The site on this target, a helix-turn-helix domain-containing protein from Cyanobacteriota, poses a problem of mixed chemistry. Isoleucine, leucine and valine side chains lie along a helix among charged ones, so a partner must cover hydrocarbon while accommodating groups that prefer water. The binder is a 67-residue minibinder that meets the site with two helices. Every structure and binding effect described here is computed rather than measured.

Target sequence: MEPNEFCRRWVDMPPDERGYYKACVKALAQATGLSERTVEGWGKDFTKRPEYVLNILRKEDIINQIRQLVLPPDAIKE

Starting binder: QKHSEDIQKRHQEYTNKRMKEKLQYFDEKLEKRMKDADPKGSSKIKSEREIKAKRLAKDLEKEMYQF

Co-folded model of the target and the binder:
């Protein structure tokens, strides 16, 4: 799963809203366990990420879907 | 390059372990919600949410063992 797709699914703000990039950096850092500085190194559109990140994000996407199904809605953002 | 791949592999193993812990937590929460909703276990009613959550957890576990 590409970082942009992960952010579109899990970052709760419009992509054209001010602060969306910073929110994406935080979400990707939390999902991967990497620093925000590392994530910022993937470029503005995050296309320069290491390939293994795609596997991590795909698995985290599944985790987030399970979280939504199991926990109350407003508790799942993180 | 080989050193970088070893770090990468260790990171993926760490994230898989963390995800497995989250799955165990969610399974415990799901079982508790089911027990609270039907404490006698007399109903076989399983919501579509519960069925989907169990299926997704099973799929994720299979992927975690595909290194």

Each variant is made from the working design, the best one so far, and is compared with it. Residues belong to the binder unless marked as the target's.

## Variant 1: E63A

The predicted binding outcome for E63A, with the starting design as the point of comparison, is a gain. E63, in helix 2, forms a salt bridge with target R58, whereas alanine rests against target K59. Elsewhere, H11 gains a contact with target T32 and a hydrogen bond to target Y52, and L56 reaches target Q65. An exposed ion pair often contributes little, so the new packing may outweigh its loss. E63A is carried forward.

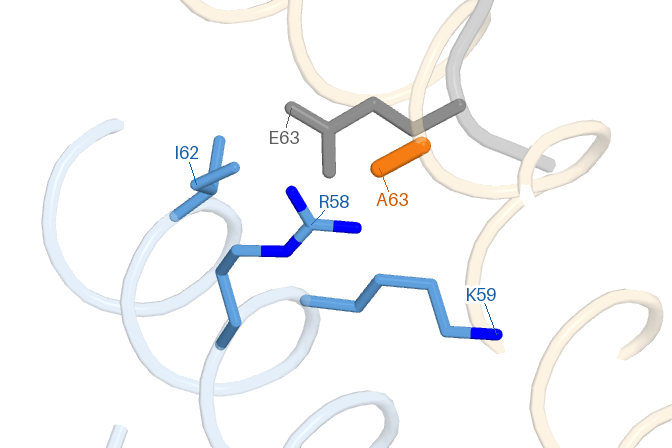
E63A beside target R58, K59 and I62, with the old side chain gray, the new one orange and target residues blue. Only one of the repeated predictions is pictured each time, with dashes for its possible hydrogen bonds; the text follows the consensus of the predictions, so the two can differ.

## Variant 2: R33Q

The R33Q variant is modelled to bind about as strongly as the working design. At this helix 1 position, arginine and glutamine both hydrogen-bond to the backbone of target V70, which suggests that a neutral donor can serve as well as a charged one. The working design keeps R33.

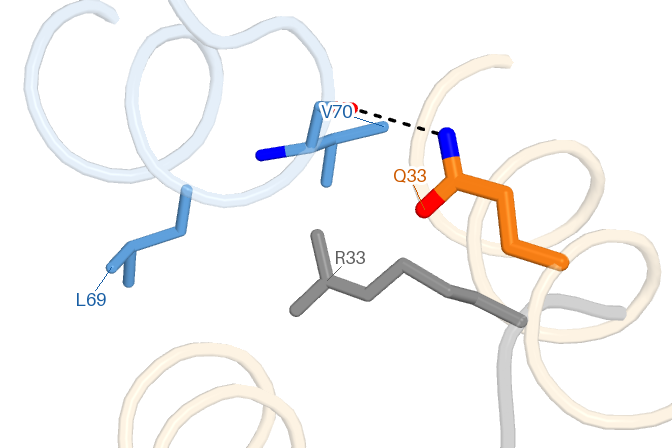
R33Q beside target L69 and V70.

## Variant 3: K22E, F26L and F67S

Introducing K22E, F26L and F67S is expected to raise binding. In helix 1, K22 holds a positive charge near target R67; glutamate turns that repulsion into a salt bridge and still touches target I63. L26 keeps the ring's contacts with target I66, R67 and V70 and adds target I63 and L71, while L30 now meets target V70. At the chain's end, S67 gives up the contact that F67 makes with target N55.

The charge reversal is a plausible contributor, but its effect is not isolated. All three replacements are kept.

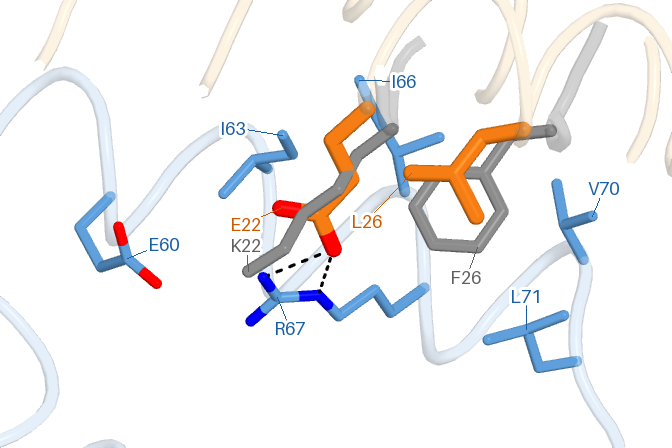
K22E and F26L among target I63, I66, R67, V70 and L71.

## Variant 4: R33L, L56Y and A57P

In terms of predicted binding, R33L with L56Y and A57P is a large step backward. No reliable bound arrangement emerges, so only the old contacts offer clues. Leucine cannot supply the hydrogen bond from R33 to target V70, and tyrosine may crowd the place where L56 meets target I62, Q65 and I66. A57 only grazes target I66, but proline lacks a backbone amide hydrogen and may disrupt helix 2. None is kept.

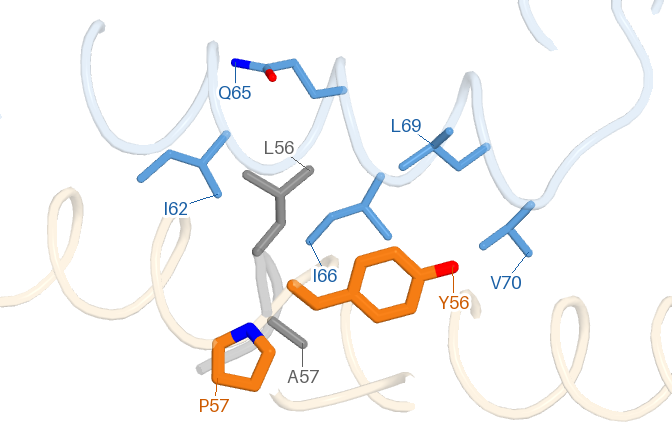
L56Y and A57P, laid onto the earlier design's pose, near target I62, Q65 and I66.

## Variant 5: L60M

L60M is predicted to reduce affinity relative to the working design. Both side chains reach from helix 2 to target K59, I62 and I63, although L26 loses its contact with target I63 in the variant. The local contacts do not explain the result; one possibility is that flexible methionine costs more to hold still. L60 stays.

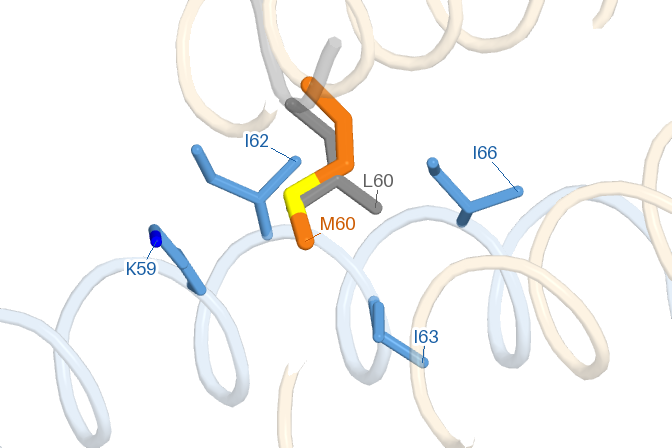
L60M against target K59, I62, I63 and I66.

## Variant 6: R33K and A63F

As far as computed binding goes, the pair R33K and A63F is detrimental. Lysine loses the hydrogen bond to target V70 and only brushes the surface. Phenylalanine spreads over target R58, K59 and I62, while L60 loses touch with target I62, so the ring may be competing with its neighbour. Either replacement could be responsible, and both are dropped.

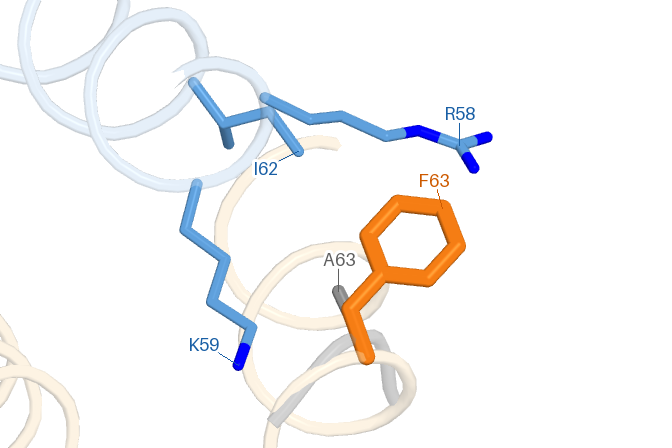
A63F beside target R58, K59 and I62.

## Variant 7: E22S, A53P and A63D

For E22S, A53P and A63D together, the predicted outcome is a large loss, and the binder cannot be placed with confidence. Serine removes the charge that pairs with target R67, and aspartate returns an acid to position 63. Proline enters helix 2 where A53 touches target L69, possibly distorting it. The causes cannot be separated, and the working design is unchanged.

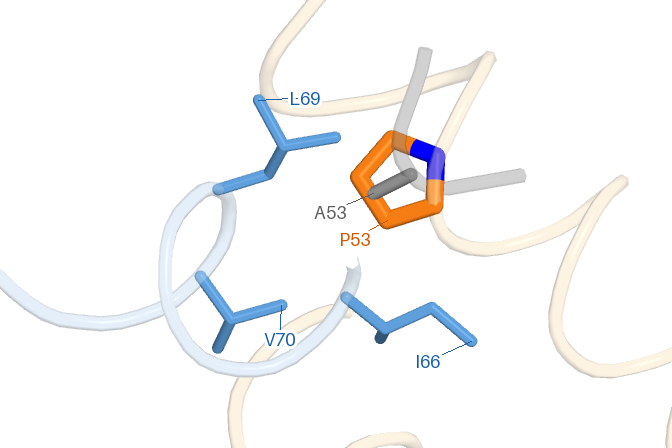
A53P near target I66, L69 and V70.

## Variant 8: A53S

The prediction has the A53S variant binding about as strongly as the working design. Serine lies against target L69 just as alanine does, so this helix 2 position appears to tolerate a small hydroxyl without profiting from it. A53 is retained.

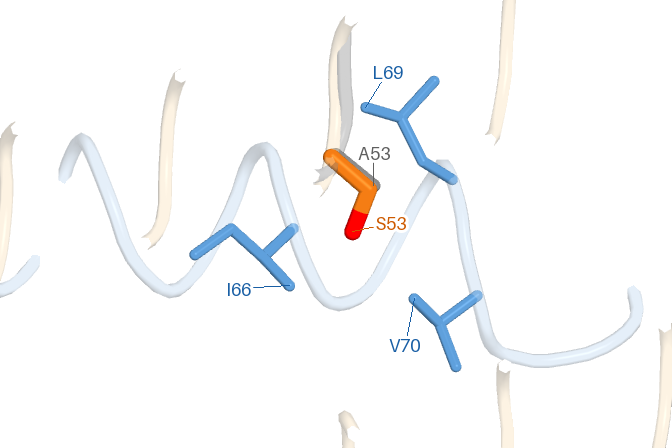
A53S near target I66, L69 and V70.

## Variant 9: T15Y and L56R

Introducing T15Y and L56R is expected to lower binding. In helix 1, tyrosine keeps threonine's contact with target I56, reaches target K59 and hydrogen-bonds to target E60, while M19 loses target K59. In helix 2, arginine hydrogen-bonds to target Q65 but gives up leucine's contact with target I62. The new polar bonds may not repay the lost packing and the cost of shedding water. Neither replacement is kept.

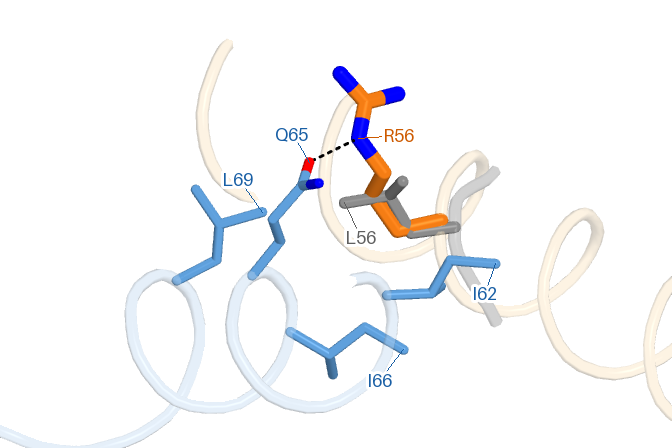
L56R among target I62, Q65, I66 and L69.

## Variant 10: M19Y and K29Q

In modelled binding, M19Y with K29Q is a step backward from the working design. Both lie in helix 1. Tyrosine retains methionine's contacts with target K59 and E60, adds target I63 and hydrogen-bonds to target E60, while Q29 settles against target L71. However, H11 loses its hydrogen bond to target Y52, Q12 leaves that ring, and R18 loses its salt bridge with target E60. Local gains seem to come at the expense of contacts farther along the helix, and the variant is set aside.

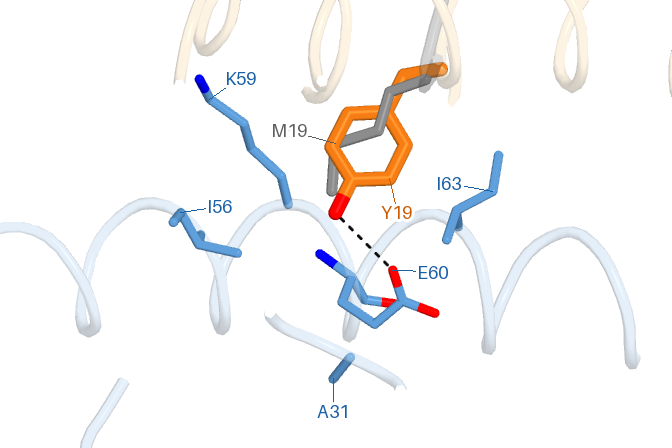
M19Y beside target I56, K59, E60 and I63.

## Variant 11: H11I, R33K and K52R

Together, H11I, R33K and K52R are predicted to reduce affinity. Isoleucine in helix 1 still touches target L34 and Y52, but cannot make histidine's hydrogen bonds to target Y52 and the backbone of target T32. K33 here keeps the bond to target V70, and R52, like K52, lies against target L69. This points to H11I as the likeliest cause without proving it. None is carried forward.

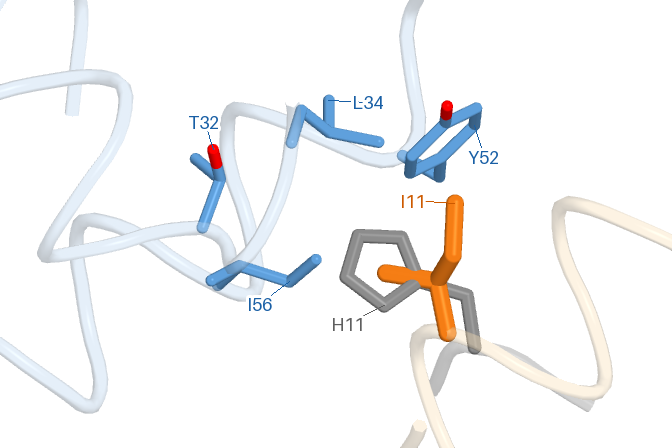
H11I among target T32, L34, Y52 and I56.

## Variant 12: L30A

As far as predicted binding goes, L30A is neutral. Alanine still reaches target V70 from helix 1, suggesting that the rest of the leucine adds little there. The working design keeps L30.

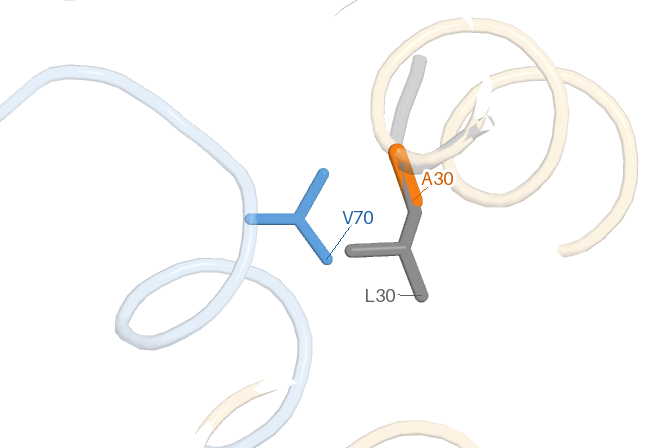
L30A beside target V70.

## Variant 13: R18H

The computed outcome for R18H, against the working design, is a loss. R18, in helix 1, forms a salt bridge with target E60, though it also lies near the like charge of target R67. Histidine, shorter and mostly neutral, makes no lasting contact. Leaving target E60 without this partner probably costs more than relieving the repulsion saves. R18 stays.

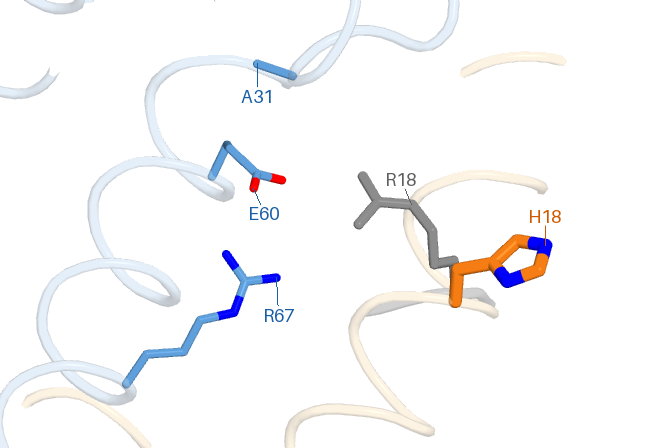
R18H near target A31, E60 and R67.

## Variant 14: T15M and M19Q

The variant with T15M and M19Q is modelled to bind more strongly than the working design. M15 extends threonine's contact with target I56 to include target T32. Where M19 offers only packing, glutamine hydrogen-bonds to target E60 and the backbone of target I56, while lying against target K59 and I63.

R18 loses both its salt bridge and its closeness to target R67, so Q19 may be taking over as the partner of target E60. Both replacements are kept, and the credit cannot be divided.

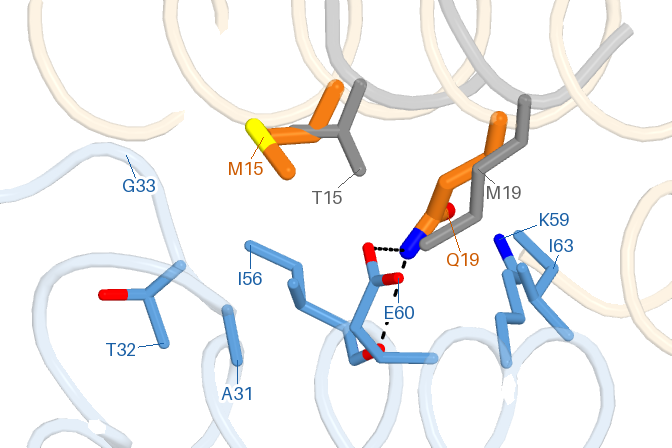
T15M and M19Q among target T32, I56, K59, E60 and I63.

## Variant 15: L23M and L60F

Introducing L23M and L60F is expected to raise binding. L23, in helix 1, scarcely reaches target I66, whereas the longer methionine rests on it. F60 meets target K59, I62 and I63, as leucine does, but with a broad, rigid ring. Elsewhere, Q19 hydrogen-bonds to target K59, D59 pairs with target R58, and the A63 backbone bonds to target N55. Fuller packing may seat both helices better, though neither replacement is tested alone. Both are carried forward.

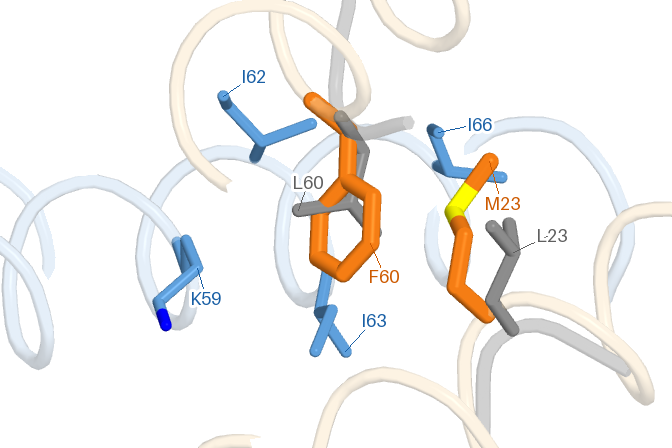
L23M and L60F against target K59, I62, I63 and I66.

## Variant 16: H11V and Q66M

In terms of predicted binding, H11V with Q66M is a large step backward, with no dependable model of the complex. H11 bonds to the backbone of target T32 and nestles against target G33, L34 and Y52; valine lacks a side-chain donor and suits a helix less well. Q66, late in helix 2, only skims target N55, so H11V is the more plausible cause. Neither is kept.

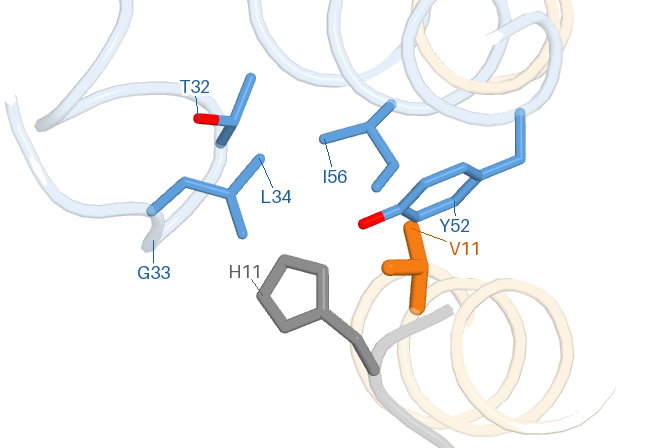
H11V, laid onto the earlier design's pose, near target T32, G33, L34 and Y52.

## What the site favors

The best design is variant 15, which carries T15M, M19Q, K22E, L23M, F26L, L60F, E63A and F67S. It is predicted to bind far better than the starting design, and its interface is modelled with confidence.

Final binder: QKHSEDIQKRHQEYMNKRQKEEMQYLDEKLEKRMKDADPKGSSKIKSEREIKAKRLAKDFEKAMYQS

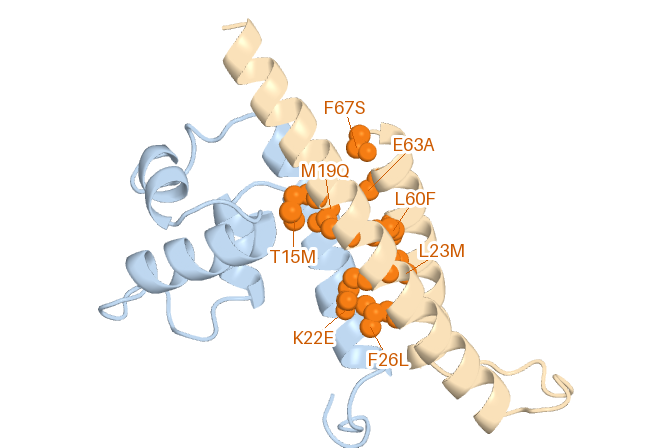
The final complex, with the target pale blue, the binder pale orange and side chains that differ from the start as orange spheres.

The predictions favor a nonpolar centre, with M23, L26, L56 and F60 covering target I62, I63 and I66, and M15 covering target I56. Around it they favor matched polar groups: histidine at 11 for the backbone of target T32, glutamine at 19 for target K59 and E60, and an acid at 22 facing target R67. Alanine suits position 63, while alanine at 30, glutamine at 33 and serine at 53 are each tolerated.

The predictions disfavor methionine at 60 and removing the partner of target E60 without supplying another. On the less certain evidence of combined replacements, they also argue against proline within helix 2, aliphatic residues at 11, tyrosine at 15 or 19, and large polar residues at 56.